A minibinder against (3S)-malyl-CoA thioesterase

A phenylalanine stood out on one strand of the target, (3S)-malyl-CoA thioesterase from Burkholderiales, offering an aromatic face in a site otherwise rich in glutamates. A neighbouring helix added a tryptophan and a glutamine. The binder set against this surface was a minibinder of 85 residues. All structures and outcomes described here were computed, and none was measured.

Target sequence: MPIRWGDMDAMGHVNNTVYFRYIESARIAWLEQLGALPDPAGASEGPVIVNAHCSFLKQLTYPGEIEVSTFAGAPGRSSIEVSHEIRLVGADGEAGALHAEGGAKMVWVDFKAEKSRPWPERLRALLPATGK

Starting design: GKKNEPRLSIIRLPPDKKNKNKKRALVLLRFPPRYVRAPSGKSGGLYLASTTLAAEVPEEELTDEGLEKLRKRLEKAYRKWEAKQ

In the starting model, the binder's fourth strand paired with the target's strand, with backbone hydrogen bonds running from binder L48, S50, T52 and A54 to target A72, T70, V68 and I66. The phenylalanine, target F71, was covered by binder V36, P39, Y47, A49 and W81. The binder's second strand lay against the target's helix, and its own helix reached target E65 and E67. Every mutation below was made in the binder, and each variant was compared with the working design, the best found up to that point.

The variant F31Y/P32G/Y78L ranked worse than the starting design. Binder F31 had made a backbone hydrogen bond to target Q33, while binder P32 and Y78 only grazed target Q33 and E67, respectively. The variant could not be placed on the target with confidence. Glycine may have loosened a loop that proline held in shape, but the three mutations could not be separated.

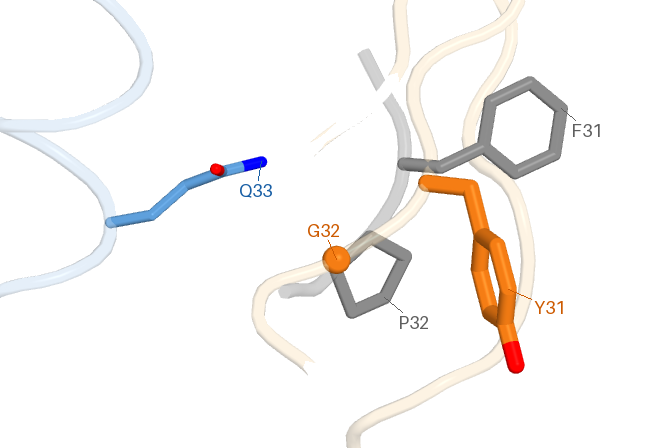
Binder P32G and F31Y near target Q33, with old side chains in gray, new ones in orange and target residues in blue. Each close-up shows one of several predicted models, with close polar atoms joined by dashes; the text goes by what most predictions agree on, which may be fewer bonds.

S50L left the ranking about where it was. The serine, on the pairing strand, had rested against target W30 and hydrogen-bonded to target Q33. Leucine gave up that bond but packed against target A29, W30 and Q33, and the backbone bond to target T70 survived. Nonpolar contact apparently made up for the polar one, and the working design kept its serine.

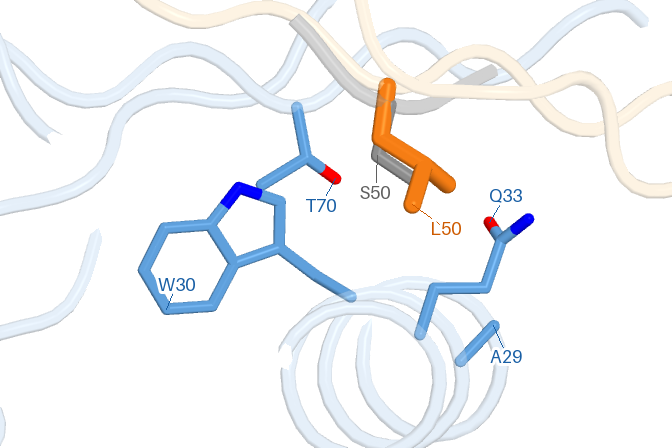
Binder S50L with target A29, W30, Q33 and T70.

For S50G/E56Q, the predicted effect was negative, and no reliable pose emerged. Glycine removed the side chain that had met target W30 and Q33, while binder E56, farther along the strand, had only brushed target Y22 and its surroundings. Since glycine tends to destabilize strands, weaker pairing was a plausible cause, although E56Q may have contributed.

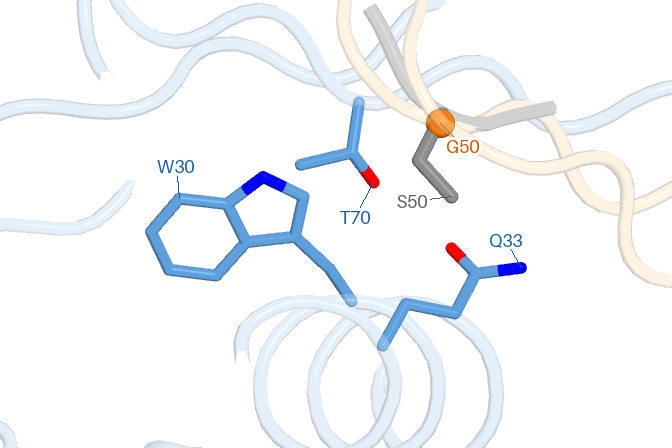
Binder S50G, laid onto the earlier design's pose, with target W30, Q33 and T70.

K69E made no appreciable difference to the ranking. Neither the lysine nor the glutamate, on the binder's helix, was in steady contact with the target, which probably explained why a full charge reversal mattered so little. The mutation was not adopted at this stage.

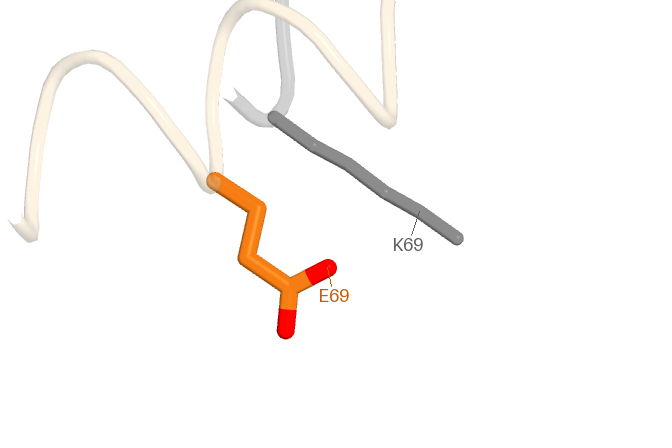
Binder K69E, with no target residue close enough to be drawn.

R30F/K84S ranked lower. Binder R30, on the second strand, had lain against target A29 and formed a salt bridge with target E32, which phenylalanine could not do. Binder K84, near the end of the helix, had been at the fringe of target E94 and A95. The pair removed positive charge facing an acidic surface, a possible reason why the model found no dependable placement.

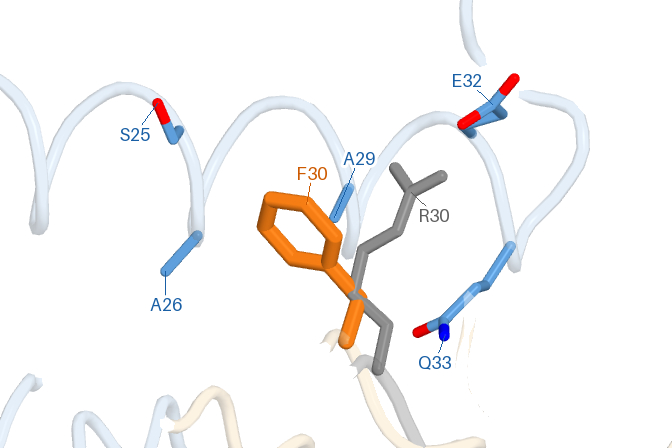
Binder R30F with target S25, A26, A29, E32 and Q33.

With P33L, the modelled interaction became far stronger. The proline, in the loop after the binder's second strand, had scarcely reached target Q33, whereas leucine packed against target W30, Q33 and L34. Its branched, nonpolar side chain appeared to fill a hydrophobic patch on the target's helix that had been poorly covered.

The interface also adjusted elsewhere. Binder K42 settled against target F71 and formed a salt bridge with target E85, and the backbone of binder L48 gained a hydrogen bond to target W30. Some packing by binder Y35, L48 and S50 was lost. This variant became the working design.

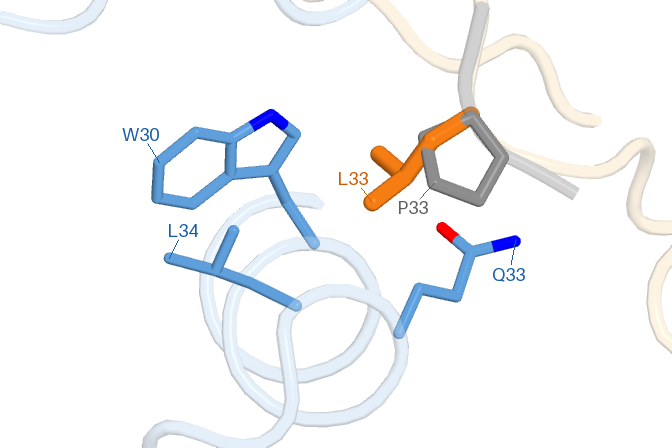
Binder P33L with target W30, Q33 and L34.

A54S/A77V ranked worse than the new working design. Binder A54 had both packed against target I66 and paired with its backbone; serine did neither, making a backbone bond to target M1 instead. On the binder's helix, valine kept the alanine's contact with target G93 and added target V89. The disrupted end of the strand pairing seemed the likelier liability, though neither mutation was tested alone.

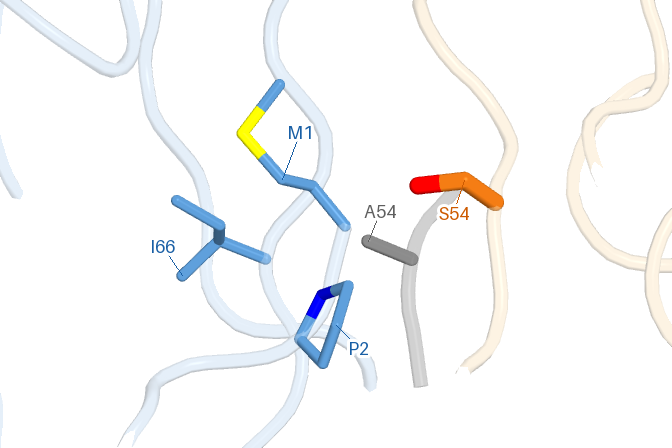
Binder A54S with target M1, P2 and I66.

The predicted effect of K84S by itself was negative. In the working design, binder K84 now formed a salt bridge with target E94, and the short, neutral serine had no lasting contact. Binder K80 also lost its hydrogen bond to the backbone of target D92, although binder K76 gained one. The result suggested that a long, positive side chain was useful beside this acidic loop.

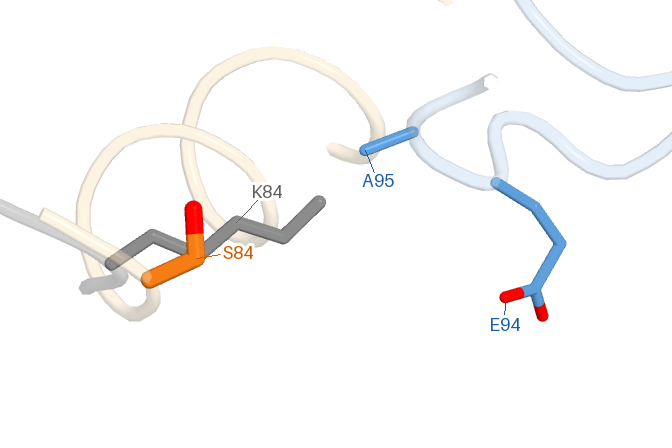
Binder K84S with target E94 and A95.

P32L ranked far lower. Proline and leucine both made only glancing contact with target Q33, so the contacts did not explain the loss. Proline's ring restricts the backbone, and it may have positioned the loop carrying binder L33. That reading also fitted the earlier variant with glycine at this position.

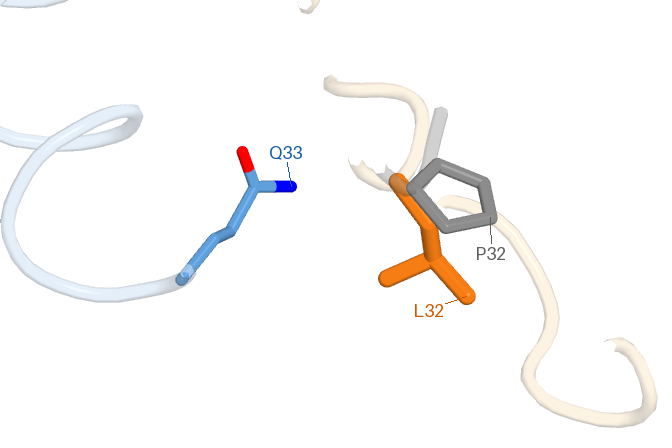
Binder P32L beside target Q33.

The variant L33N/G45Y ranked far worse and had no trustworthy pose. Asparagine put a polar amide where binder L33 had covered target W30, Q33 and L34. Tyrosine added bulk at a loop glycine that had just touched target K132. Loss of the leucine's packing was a likely cause, but the tyrosine's share remained unknown.

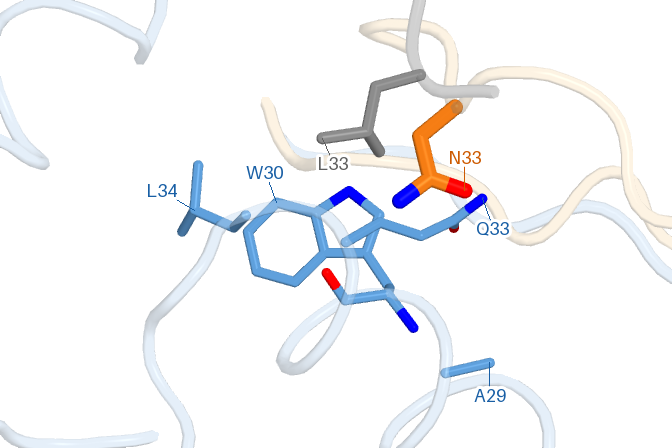
Binder L33N, laid onto the earlier design's pose, with target A29, W30, Q33 and L34.

L48Y made the modelled interaction much weaker. Binder L48, on the pairing strand, had made backbone hydrogen bonds to target W30 and A72 while its side chain lay against target P128. With tyrosine, the binder's position became uncertain. Tyrosine could in principle make the same backbone bonds, so its larger, hydroxyl-tipped ring probably fitted poorly in this nonpolar corner.

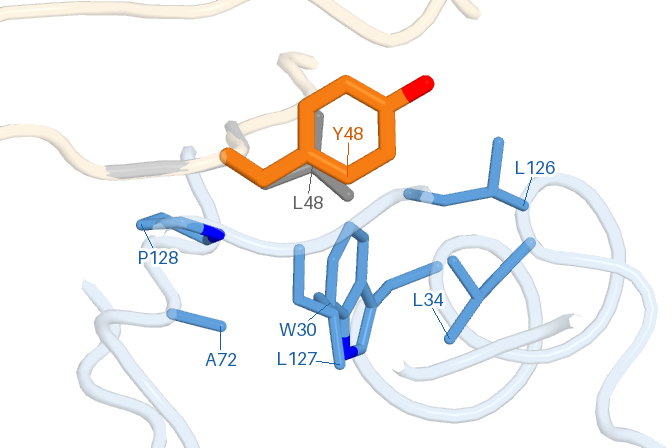
Binder L48Y with target W30, L34, A72, L126, L127 and P128.

R24L/L33K/S50M ranked far lower, and no convincing complex was predicted. Binder R24 had no regular contact, and binder S50 by now contributed just its backbone bond to target T70. Lysine replaced the leucine lying on target W30, Q33 and L34. The cost of burying a charge there offered an explanation consistent with the asparagine variant, without clearing the other two mutations.

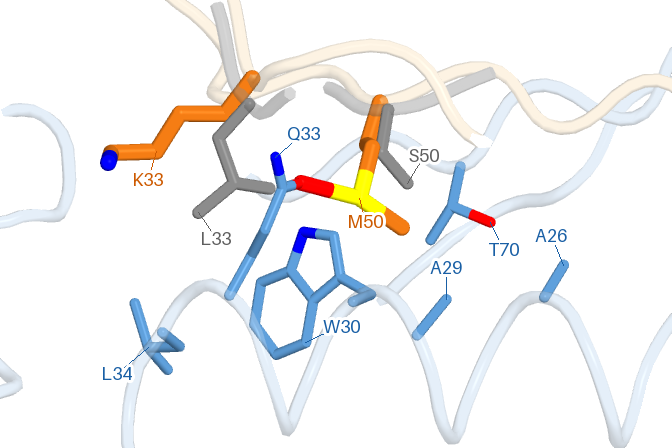
Binder S50M and L33K with target A26, A29, W30, Q33, L34 and T70.

For L13E/L53D/A54G, the predicted effect was negative. Binder L53 had packed against target E67, and aspartate brought a like charge close to that glutamate. Glycine at binder position 54 lost both the packing and the backbone pairing with target I66, and binder K42 lost its hold on target F71, S83 and E85. Binder E13 gained a salt bridge to target R4 where the loop's leucine had no steady partner, but repulsion and a frayed strand may have outweighed it.

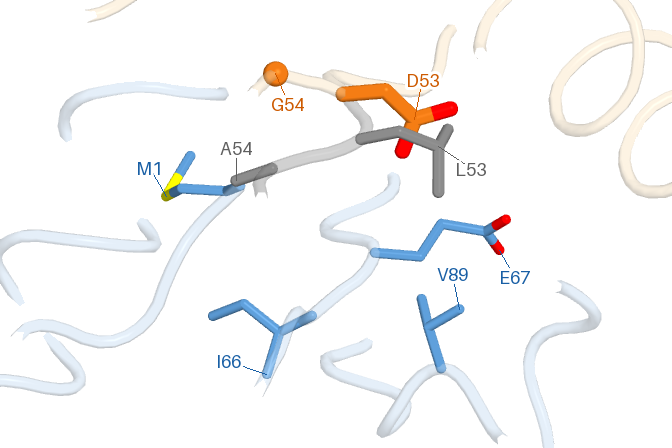
Binder L53D and A54G with target M1, I66, E67 and V89.

P39I ranked far worse. The proline had lain against target F71 from a binder loop, and the isoleucine variant could not be confidently positioned. Both side chains are nonpolar, so hydrophobicity alone was evidently insufficient. Proline's compact ring may have suited the aromatic face while also shaping the loop that carried binder K42.

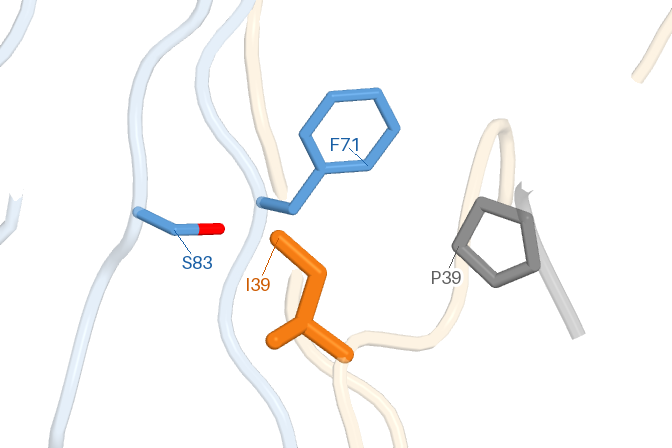
Binder P39I, laid onto the earlier design's pose, with target F71 and S83.

P58L/K69E/L74F ranked higher. On the binder's helix, phenylalanine packed against target E65 as leucine had, while binder positions 58 and 69 lacked steady target contacts before and after. The contacts thus left the gain unexplained. K69E alone had been neutral in the starting design, which pointed tentatively to the other two mutations, perhaps through a steadier strand or better packing within the binder. All three entered the working design.

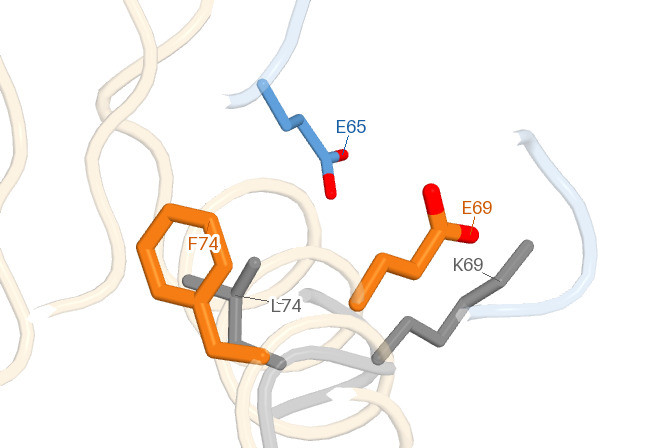
Binder L74F and K69E, with target E65.

With E56K/R73K/A77P, the modelled interaction grew weaker. Binder position 56 still touched target Y62, lysine at 73 kept the salt bridge to target E65, and proline at 77 still met target G93. Nearby, however, binder K80 lost its hydrogen bond to target D92 and binder W81 its packing on target E67. Proline may have distorted the binder's helix, although its effect was not isolated.

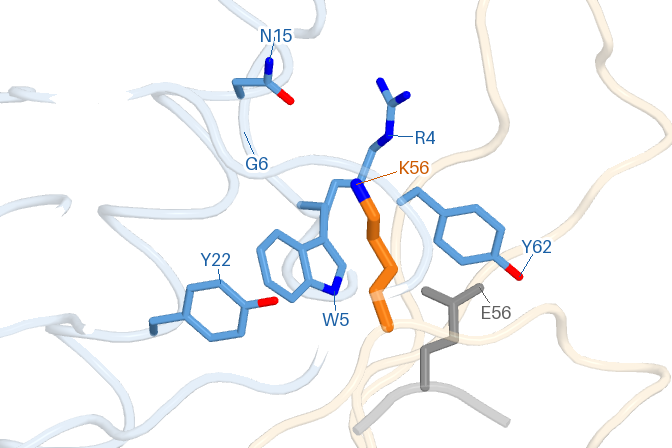
Binder E56K with target R4, W5, G6, N15, Y22 and Y62.

P14E/L53Y ranked better. At binder position 53, tyrosine retained leucine's packing against target E67, added a hydrogen bond to it and reached target V89. A ring with a hydroxyl suited this pairing of an acidic and a nonpolar neighbour. Binder K76 and A77 also gained contacts with target D92 and V89, while binder V36 left target F71 and binder W81 lost its hydrogen bond to target S69.

At binder position 14, glutamate gave up the loop proline's contact with target R4. The tyrosine therefore seemed the likelier source of the gain, but the two were tested only together, and both were carried forward.

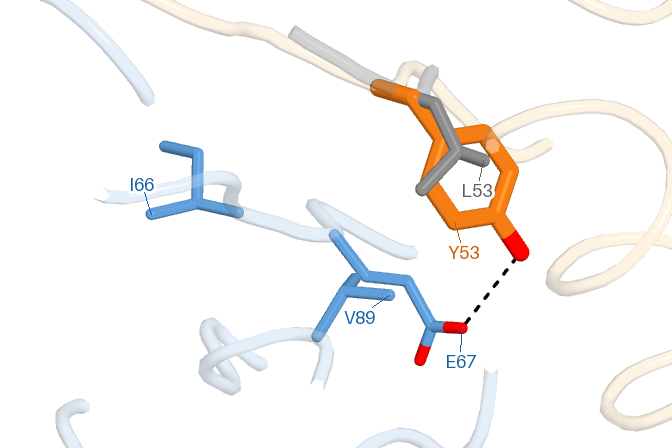
Binder L53Y with target I66, E67 and V89.

The predicted effect of K17F/L48R/Y53M was strongly negative. Arginine at binder position 48 kept the backbone bonds and added a hydrogen bond to the backbone of target L126, but traded packing on target P128 for L127 and brought charge into a nonpolar corner. Methionine at 53 still touched target E67, without the tyrosine's hydrogen bond or its reach to target V89. Phenylalanine at 17 met target W5, where lysine had no steady contact. Either strand mutation could have accounted for the decline.

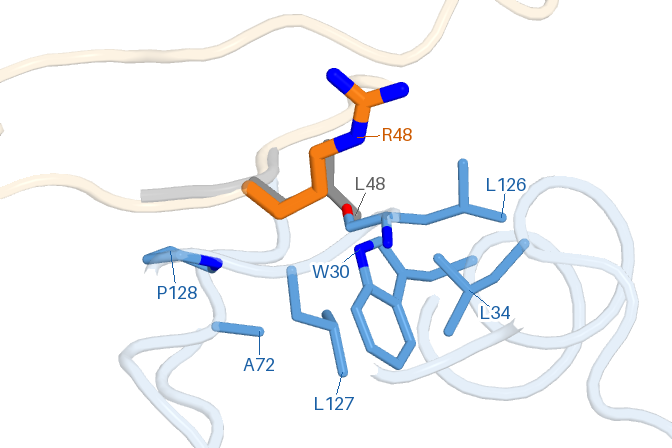
Binder L48R with target W30, L34, A72, L126, L127 and P128.

K17E/L26F/K42E ranked lower. Binder K42 had packed against target F71, hydrogen-bonded to target S83 and formed a salt bridge with target E85; glutamate kept none of these, and binder P39 also came off target F71. Phenylalanine at binder position 26 lay against target M1, P2 and R4, whereas leucine had met target Y22. Binder position 17 stayed out of steady contact. Repulsion from target E85 was a reasonable inference, with the displaced packing at 26 another candidate.

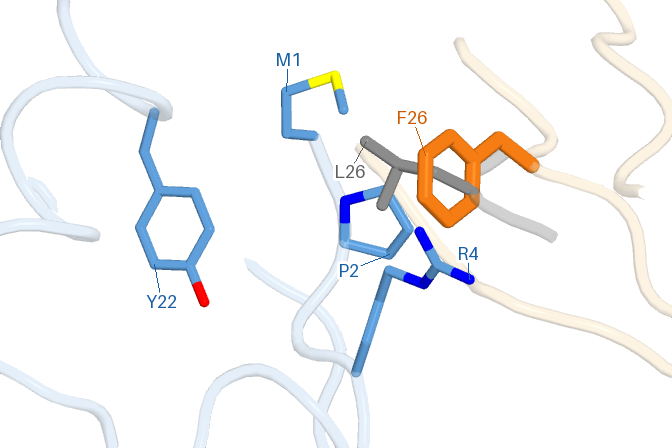
Binder L26F with target M1, P2, R4 and Y22.

The best design overall was the one produced by P14E/L53Y, which carried P14E/P33L/L53Y/P58L/K69E/L74F relative to the start. It ranked far better than the starting design, and its interface was predicted with confidence.

Final design: GKKNEPRLSIIRLEPDKKNKNKKRALVLLRFPLRYVRAPSGKSGGLYLASTTYAAEVLEEELTDEGLEELRKRFEKAYRKWEAKQ

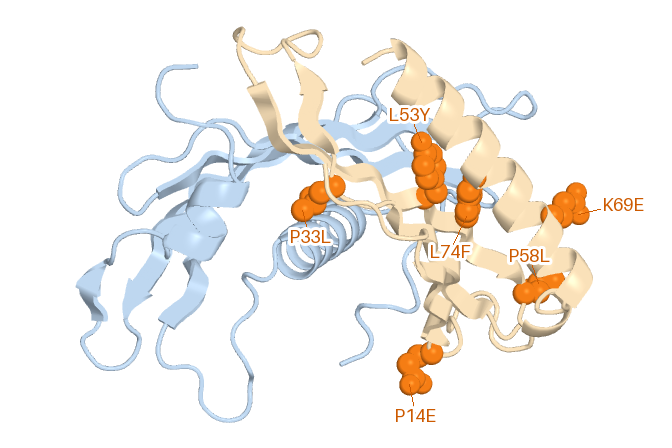
The final complex, with the target in pale blue, the binder in pale orange and the side chains that differ from the start as orange spheres.

Against this target, the predictions favored a binder strand paired through positions 48, 50, 52 and 54 with the target's backbone from A72 to I66, with nonpolar side chains covering the patches beside it. The clearest preferences, each seen in a single mutation, were for leucine at binder position 33 against target W30, Q33 and L34, leucine at 48 beside target P128, proline at 39 on target F71, and proline at 32 in the loop. Binder Y47, A49 and W81 also covered target F71, though they were never varied. Position 50 accepted serine or leucine in the starting design, and combined mutations pointed to alanine at 54.

Around this core, the predictions favored partners for the target's glutamates: lysine at binder position 84 for target E94 and, on less direct evidence, lysine at 42 for target E85 and tyrosine at 53 for target E67. Binder R73 supplied a salt bridge to target E65. They disfavored replacing either loop proline at 32 or 39 and putting tyrosine at 48. More tentatively, they argued against polar or charged side chains at 33 and 48, acidic ones at 42 and 53, glycine in the pairing strand and proline within the helix.